The target was a glutaredoxin family protein from Enterococcaceae.

Target sequence: MSKDSKVIVFSKAGCGQCFGAKMFLKQHNIPFEEIDIEASDENRKNFDQYGFDSLPVIVSPVIEPFSGFRPSNLQEIKEGMIS

Starting antibody Fv, with each chain numbered sequentially: VH: QVQLQQSDAELVKPGASVKISCKASGYTFPFLYIHWVKQKPEQGLEWIGYIVLQTGLTKYNEKFKGKATLTADKSSSTAYMQLNSLTSEDSAVYFCKMGGPLYWGQGTTLTVSS VL: DIVMTQSQKFMSTSLGNRVSVTCKASQNVGDDVAWFQQKPGQSPKTLIYSASKRASGVPDRFTGSGSGTDFTLTINNVQSEDLAEYFCQQSKRLPYTFGGGTKLEIK

Computed backbone of the complex, before any changes:
Amino acid sequence: MSKDSKVIVFSKAGCGQCFGAKMFLKQHNIPFEEIDIEASDENRKNFDQYGFDSLPVIVSPVIEPFSGFRPSNLQEIKEGMIS
Amino acid sequence: QVQLQQSDAELVKPGASVKISCKASGYTFPFLYIHWVKQKPEQGLEWIGYIVLQTGLTKYNEKFKGKATLTADKSSSTAYMQLNSLTSEDSAVYFCKMGGPLYWGQGTTLTVSS
Amino acid sequence: DIVMTQSQKFMSTSLGNRVSVTCKASQNVGDDVAWFQQKPGQSPKTLIYSASKRASGVPDRFTGSGSGTDFTLTINNVQSEDLAEYFCQQSKRLPYTFGGGTKLEIK
């Protein structure tokens, strides 16, 4: 499935940690889909299911979902996605 | 609404095997991490391992390798834990838990009695 | 394996008081610590993740603090429904490990 090959980034406008996470993914050519939690009620609902109270929320096939800009977690995603 | 529903309590004899299920519903996640946790009466919690429901990827606590086997059926959104060669030490409540902070199953009580 | 130690097995307090439950890791776990509440006969419920962040729906009288090896769950204005056992857990390294638990009594 195409979702199995992508990272999901829950974000909103003006989120500095979201920007940091997206820049890491772009710089390392890791494909990701951005979901703006303010763009629709459905996006907000999908974000809420994860139960984190802050942005970004990063979802991947490599490690558990996490919240925030976490360089060591993103490095682990990079290493797991590059195969 | 996200739910994790576990199979019913089991009473089994030593030496047998048992398979406990954890069915996920009400979610839209592309990757669902299902953890398994053991709790003996009046004792703490032990992490057994996890499985990614959609991919079948597993990680185990070394203590439980050979004892527990984690599998998943993506089409039914169900994770399974099989426990082999049961002894009284395996009598416990077993929980499944979704990755992230919110969702726990209701627990499955396993009693191993001769 | 990383050992998570909750040195207080039992604590007793009164309604409205403030209590602190402590947890010490045998090695540095950064902020990869969660706190769980378990009431008798129930599943655990996550209170705190990432050492200090409240899970959705958790009252703000529950706060988490600490990083590295020393972690604290603080319950302000203790309510009768806070009668429970509290566990810490690290998720920095496999295997994930739990503290031994602290039972809170309300007198």
């Amino acid at each position: 499935m195409s979702k199995d090959s992508k990272v999901i980034v829950f974000s909103k406008a003006g989120c500095g940690q979201c920007f940091g996470a997206k820049m890491f993914l772009k710089q390392h050519n890791i494909p990701f889909e951005e979901i703006d939690i303010e763009a629709s009620d459905e996006n907000r609902k999908n974000f809420d299911q994860y139960g984190f109270d802050s942005l970004p929320v990063i979802v991947s096939p490599v490690i558990e979902p996490f919240s925030g800009f976490r360089p060591s977690n993103l490095q682990e995603i990079k290493e797991g996605m590059i195969s | 609404q996200v739910q994790l529903q576990q199979s019913d309590a089991e009473l089994v004899k030593p030496g047998a095997s048992v398979k406990i299920s954890c069915k996920a519903s009400g979610y839209t996640f592309p990757f669902l991490y299902i953890h398994w946790v053991k709790q003996k009466p009046e004792q703490g919690l032990e992490w057994i391992g996890y499985i990614v429901l959609q991919t079948g990827l597993t990680k185990y606590n070394e203590k439980f390798k050979g004892k527990a086997t984690l599998t998943a059926d993506k089409s039914s959104s169900t994770a399974y834990m099989q426990l082999n060669s049961l002894t009284s030490e395996d009598s416990a409540v077993y929980f499944c838990k979704m990755g992230g902070p919110l969702y726990w199953g209701q627990g499955t009580t396993l009693t191993v009695s001769s | 394996d990383i050992v998570m130690t909750q040195s207080q097995k039992f604590m007793s307090t009164s309604l409205g008081n403030r209590v602190s439950v402590t947890c010490k890791a045998s090695q540095n776990v950064g902020d990869d610590v969660a706190w769980f509440q378990q009431k008798p006969g129930q599943s655990p419920k996550t209170l705190i993740y990432s050492a200090s962040k409240r899970a959705s729906g958790v009252p703000d009288r529950f706060t988490g603090s600490g990083s590295g090896t020393d972690f604290t769950l603080t319950i302000n204005n203790v309510q009768s429904e806070d009668l429970a056992e509290y566990f810490c857990q690290q998720s920095k390294r496999l295997p994930y490990t739990f503290g031994g638990g602290t039972k809170l009594e309300i007198k």

All structures and binding outcomes described here were computed, and none was measured.

## Design 1: light 32

Light Asp32Tyr came out ahead of the starting sequence in the prediction. The aspartate had formed a salt bridge with target Arg70, whereas the tyrosine lay against target Arg70 and Asn73 and hydrogen-bonded to Ser72 and Asn73. This broader contact apparently outweighed the loss of both the salt bridge and a hydrogen bond from light Tyr96 to target Glu64. The design became the parent sequence.

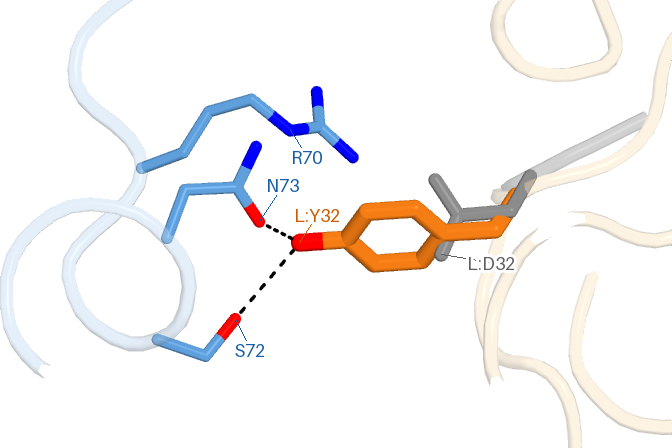
Light Asp32Tyr is shown with the old side chain in gray, the new one in orange, and target Arg70, Ser72 and Asn73 in blue. Here and below, any dashes link polar atoms that lie close in one sampled model; the discussion ignores those that don't recur across predictions.

## Design 2: light 49

Light Tyr49Met, a framework substitution, scored far below the parent sequence and was dropped. Methionine still met target Phe52 but lost the hydrogen bonds to the backbone and side chain of Asp53. Light Tyr32 also lost its bond to target Ser72. Hydrophobic contact alone seemed a poor replacement for a ring with a hydroxyl.

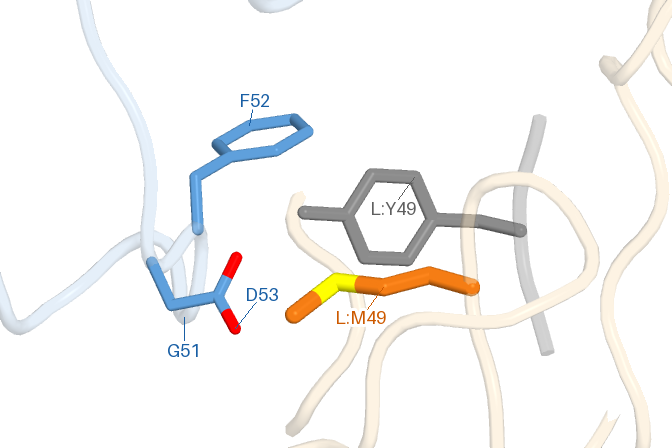
Light Tyr49Met is shown with target Gly51, Phe52 and Asp53.

## Design 3: heavy 30 and 102

Heavy Pro30Arg with heavy Leu102Gly was computed to be favorable, and both were carried forward. In CDR-H1, arginine kept the proline's contact with target Ile8, reached Lys3, formed a salt bridge with Glu33 and bonded through its backbone to Tyr50. Neighboring heavy Phe29 gained hydrophobic contacts with target Ile8, Phe10 and Ile35.

In CDR-H3, glycine gave up the leucine's contact with target Gly51. Hydrogen bonds from heavy Thr28 to target Asn46 and from light Tyr49 to the target Asp53 side chain also disappeared. The CDR-H1 gains offered a plausible explanation, but neither substitution was tested alone.

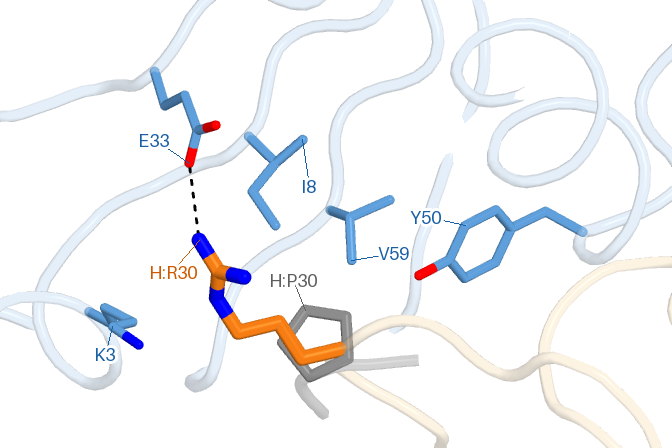
Heavy Pro30Arg is shown with target Lys3, Ile8, Glu33, Tyr50 and Val59.

## Design 4: heavy 28 and 31, light 49

Heavy Thr28Ser, heavy Phe31Pro and light Tyr49Met made the antibody far less likely to bind, by the model, and were discarded. No reliable bound structure emerged. In the parent sequence, heavy Phe31 had rested against target Asp4, Ile8, Val59, Ser60 and Pro61, with its backbone bonded to Tyr50. Proline lacks both an aromatic ring and an amide hydrogen, which may have mattered, although light Tyr49Met had already been very costly alone.

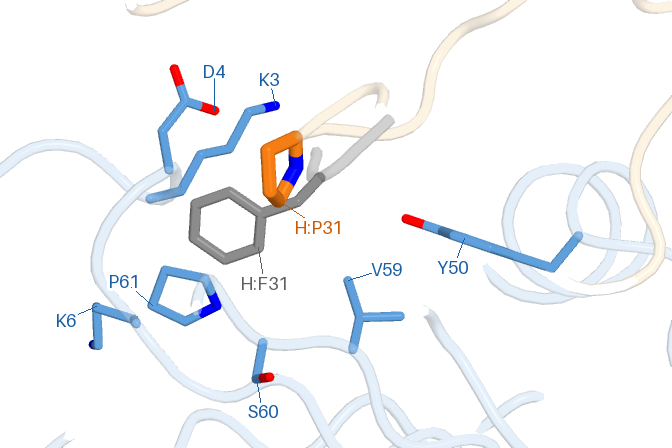
Heavy Phe31Pro is shown with target Lys3, Asp4, Lys6, Tyr50, Val59, Ser60 and Pro61.

## Design 5: heavy 32

Heavy Leu32Met scored about level with the parent sequence and was not kept. Methionine settled against target Gln49 and Tyr50, which leucine had only grazed, and the backbone of heavy Tyr27 gained a bond to target Gln49. These added CDR-H1 contacts brought no clear predicted benefit.

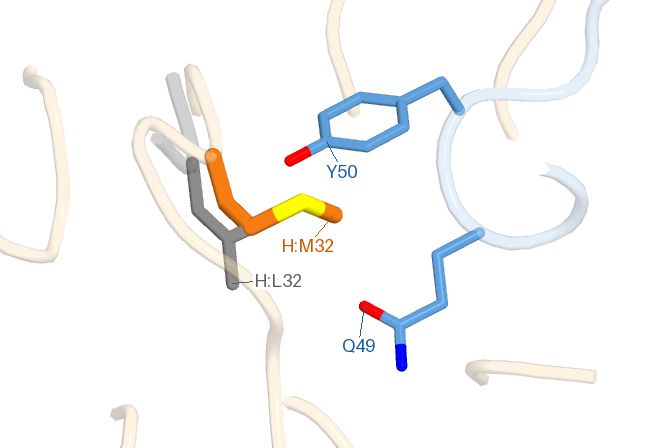
Heavy Leu32Met is shown with target Gln49 and Tyr50.

## Design 6: heavy 50, light 32 and 49

The combination of heavy Tyr50Glu, light Tyr32Asn and light Tyr49Arg came out behind in the prediction and was set aside. The CDR-H2 glutamate placed a negative charge near target Glu64, probably a repulsive pairing, and light Tyr96 lost its hold on that residue. Asparagine kept none of the tyrosine's contacts with target Arg70, Ser72 and Asn73. Arginine still met target Phe52, but bonded to the backbone of Tyr50 and Gly51 instead of Asp53.

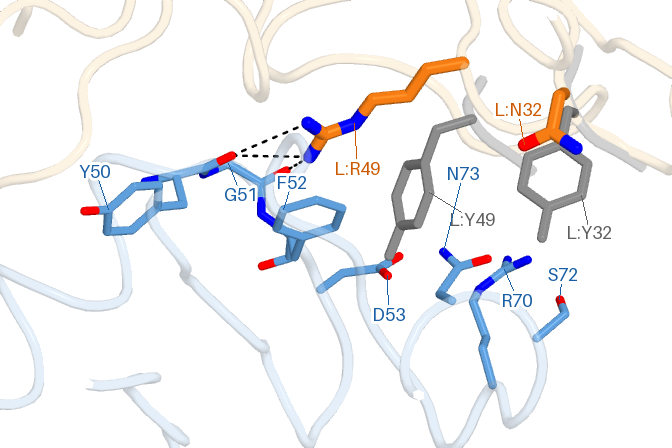
Light Tyr49Arg and Tyr32Asn are shown with target Tyr50 through Asp53, Arg70, Ser72 and Asn73.

## Design 7: heavy 101

Heavy Pro101Gly was computed to be unfavorable, so proline stayed. Its ring had sat against target Gly51 and Phe52. Without it, heavy Gly101 and Gly102 bonded to the backbone of target Tyr50, while heavy Gly100 lost its bond to target Glu64. The new bonds may not have repaid the lost packing and the flexibility of an unbroken run of glycines.

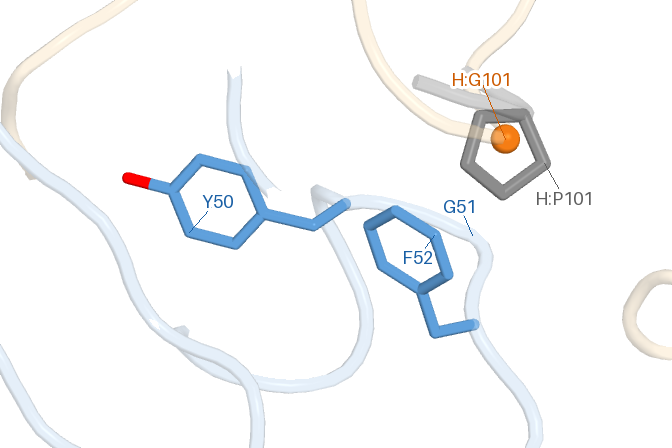
Heavy Pro101Gly is shown with target Tyr50, Gly51 and Phe52.

## Design 8: heavy 99, light 32 and 54

With heavy Gly99Ile, light Tyr32Gln and light Arg54Asn, the design scored far below the parent sequence, which was retained. Isoleucine contacted target Phe52, Glu64 and Pro65 but may have crowded its neighbors: heavy Tyr33 and Gly100 lost bonds to target Val62 and Glu64, respectively, and heavy Pro101 left target Phe52. Glutamine only skimmed target Arg70 and Asn73, another likely cost. Light 54 remained at the fringe of target Asp53.

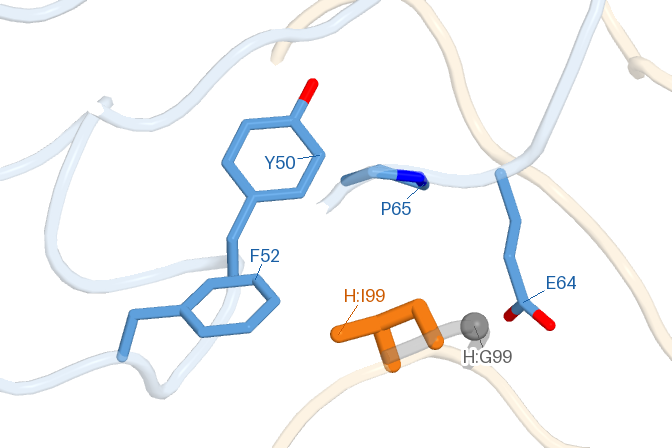
Heavy Gly99Ile is shown with target Tyr50, Phe52, Glu64 and Pro65.

## Design 9: heavy 99 and 102, light 31

Heavy Gly99Glu, heavy Gly102Gln and light Asp31Thr together came out far behind in the prediction, and none was kept. The complex could not be modelled with confidence, so the reasons were uncertain. Glutamate would have brought a like charge near target Glu64, and threonine could not have preserved the aspartate's salt bridge to target Arg70.

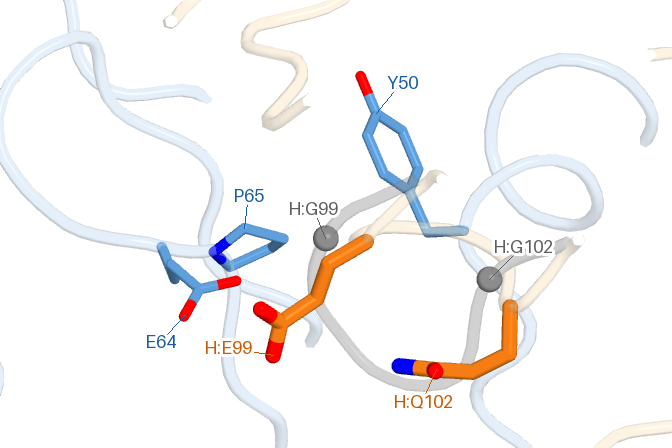
Heavy Gly99Glu and Gly102Gln are overlaid on the parent sequence's pose, with target Tyr50, Glu64 and Pro65.

## Design 10: heavy 33 and 100, light 31

A design carrying heavy Tyr33Arg, heavy Gly100Asn and light Asp31Tyr was far less likely to bind, by the model, and was dropped. It too lacked a dependable bound structure. Heavy Tyr33 had bonded along the target backbone from Ser60 to Ile63, the heavy Gly100 backbone to target Glu64, and light Asp31 to target Arg70. Disturbing any of these could have contributed.

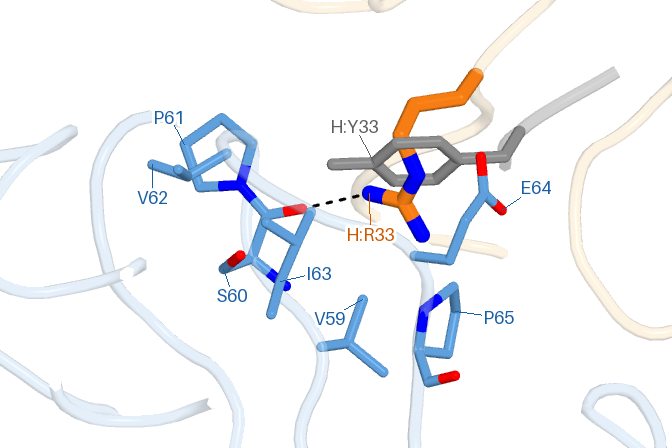
Heavy Tyr33Arg is shown with target Val59 through Pro65.

## Design 11: heavy 27, 32 and 99

Heavy Tyr27Gln, Leu32Met and Gly99Ser jointly scored above the parent sequence, and all were carried forward. Where glycine had made only glancing contact, serine fitted against target Glu64 and Pro65 and hydrogen-bonded to Glu64, although heavy Gly100 lost its own bond there. The glutamine backbone bonded to target Gln49, and methionine again met target Gln49 and Tyr50. Heavy Gln1 and heavy Tyr50 also gained contacts with target Gly51 and Glu64, respectively. Since Leu32Met alone had been neutral, the gain probably came from the other substitutions or from the combination.

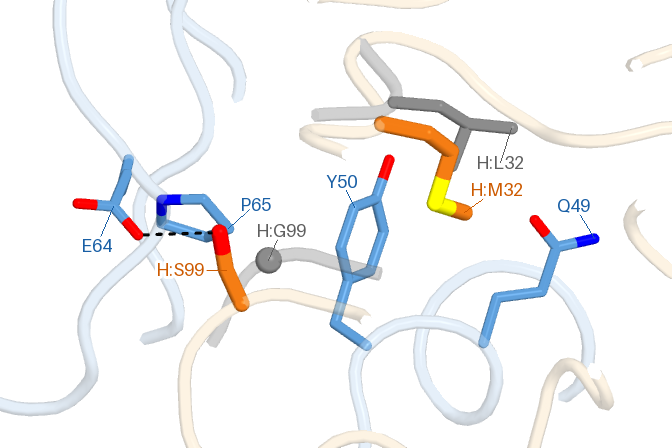
Heavy Gly99Ser and Leu32Met are shown with target Gln49, Tyr50, Glu64 and Pro65.

## Design 12: light 96

Light Tyr96Arg was computed to be roughly neutral, and tyrosine stayed. This CDR-L3 position exchanged a hydrogen bond and packing against target Glu64 for a salt bridge, while heavy His35 gained packing there. The cost of desolvating the charges may have offset their attraction.

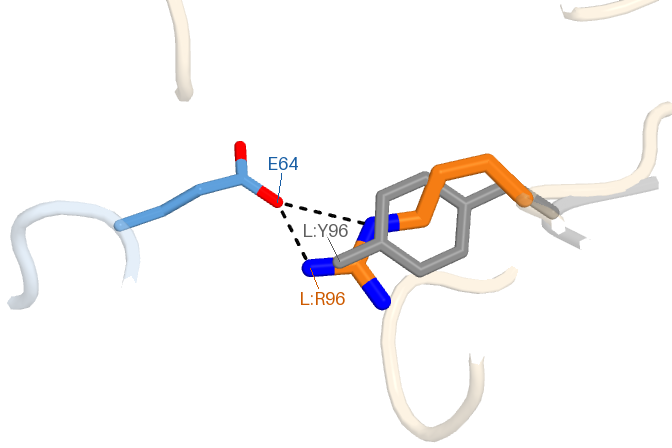
Light Tyr96Arg is shown with target Glu64.

## Design 13: heavy 33

Heavy Tyr33Met came out far behind in the prediction and was rejected. Methionine still touched target Ile63 and Glu64, but lost Pro65 and the bonds to the backbone of Ser60, Val62 and Ile63. Heavy Ser99 also lost its bond to target Glu64. As the only substitution, it showed the tyrosine's importance directly, probably as an anchor on this target loop.

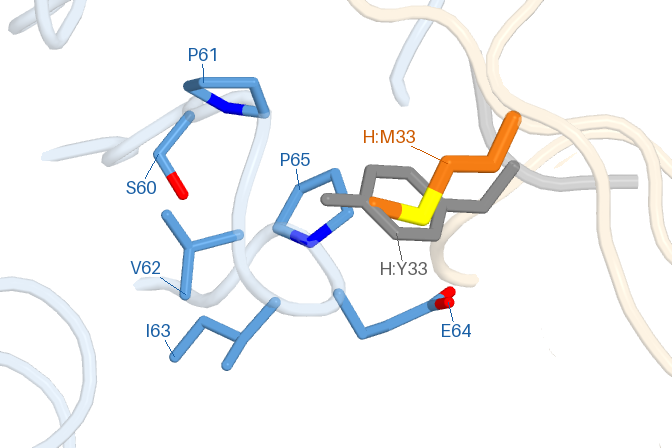
Heavy Tyr33Met is shown with target Ser60 through Pro65.

## Design 14: heavy 31 and 102

Pairing heavy Phe31Tyr with heavy Gly102Asn was computed to be unfavorable, and neither was kept. Tyrosine preserved the contacts with target Val59, Ser60 and Pro61 but lost Asp4, while asparagine only brushed target Gly51. Heavy Met32 came away from target Gln49 and Tyr50, and a new bond from heavy Gln27 to target Asn46 evidently did not compensate. Either substitution could have been responsible.

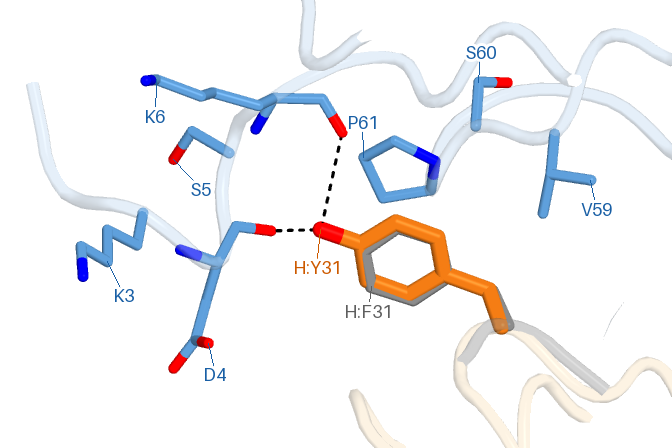
Heavy Phe31Tyr is shown with target Lys3 through Lys6 and Val59 through Pro61.

## Design 15: heavy 29

Heavy Phe29Leu scored below the parent sequence, so phenylalanine remained. Its ring had reached target Ile8, Phe10, Ile35, Asn46 and Tyr50, and its backbone had bonded to Gln49. Leucine met only target Gln49 and Tyr50, suggesting that it was too small to reach the hydrophobic patch on the target's strands.

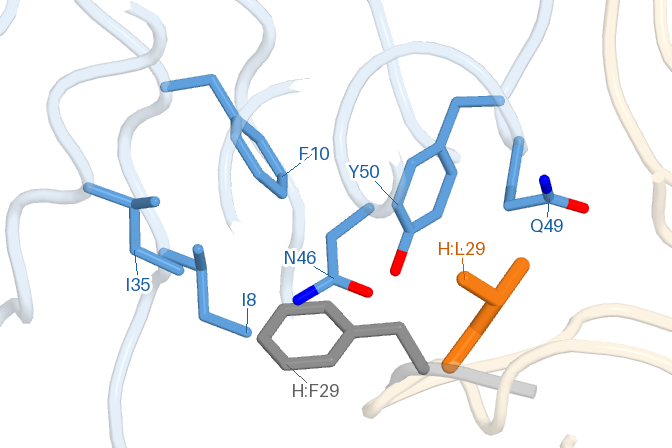
Heavy Phe29Leu is shown with target Ile8, Phe10, Ile35, Asn46, Gln49 and Tyr50.

## Design 16: heavy 99 and 102

Heavy Ser99Phe with heavy Gly102Leu left the antibody far less likely to bind, by the model, and both were discarded. Phenylalanine contacted target Tyr50, Glu64 and Pro65 without the serine's hydrogen bond, and leucine lay against target Tyr50 and Gly51. Heavy Tyr50 and light Tyr96 both lost packing against target Glu64, consistent with too much bulk in CDR-H3.

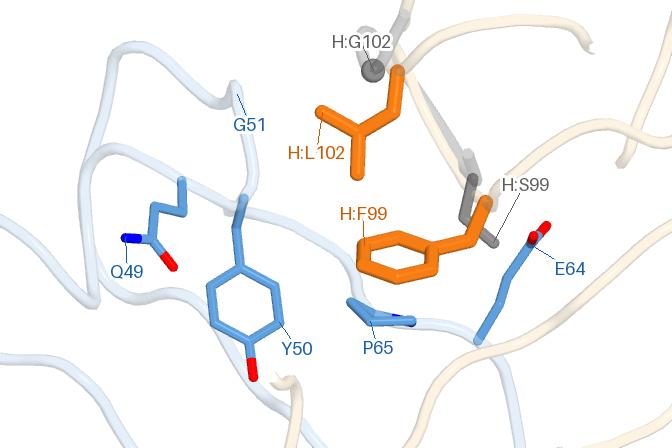
Heavy Ser99Phe and Gly102Leu are shown with target Gln49, Tyr50, Gly51, Glu64 and Pro65.

## What the predictions favored

Design 11 was the best overall and came out far ahead of the start in the prediction, with a confidently modelled interface. It carried heavy Tyr27Gln, Pro30Arg, Leu32Met, Gly99Ser and Leu102Gly, plus light Asp32Tyr.

Final sequence: VH: QVQLQQSDAELVKPGASVKISCKASGQTFRFMYIHWVKQKPEQGLEWIGYIVLQTGLTKYNEKFKGKATLTADKSSSTAYMQLNSLTSEDSAVYFCKMSGPGYWGQGTTLTVSS VL: DIVMTQSQKFMSTSLGNRVSVTCKASQNVGDYVAWFQQKPGQSPKTLIYSASKRASGVPDRFTGSGSGTDFTLTINNVQSEDLAEYFCQQSKRLPYTFGGGTKLEIK

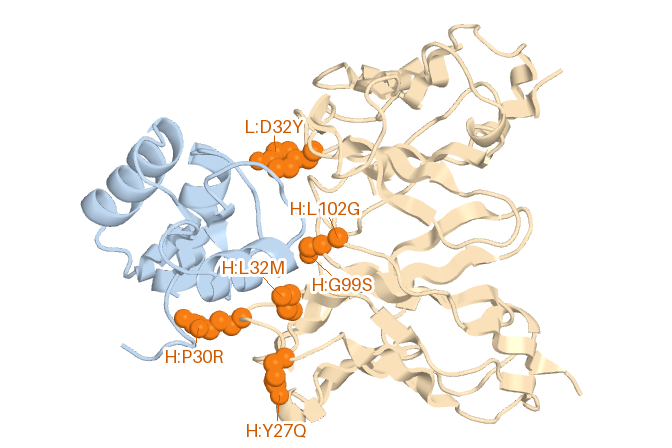
The final complex is shown with the target in pale blue, the binder in pale orange and the substituted side chains as orange spheres.

Single substitutions gave the firmest evidence. The predictions favored tyrosine at heavy 33 against target Ser60 to Pro65, at light 32 against target Arg70, Ser72 and Asn73, and at light 49 against target Phe52, although that tyrosine's bonds to Asp53 were absent from the final model. They also preferred phenylalanine at heavy 29 for the hydrophobic patch and proline at heavy 101 beside target Gly51 and Phe52.

More tentatively, combined substitutions favored arginine at heavy 30 near target Glu33, phenylalanine at heavy 31, aspartate at light 31 facing target Arg70, and small residues at heavy 99 and 102. Around target Glu64, neutral hydrogen-bond donors such as heavy Ser99 and light Tyr96 appeared sufficient. The predictions argued against placing acidic residues near that glutamate, adding bulk to CDR-H3, or trading the interface's aromatic rings for aliphatic side chains.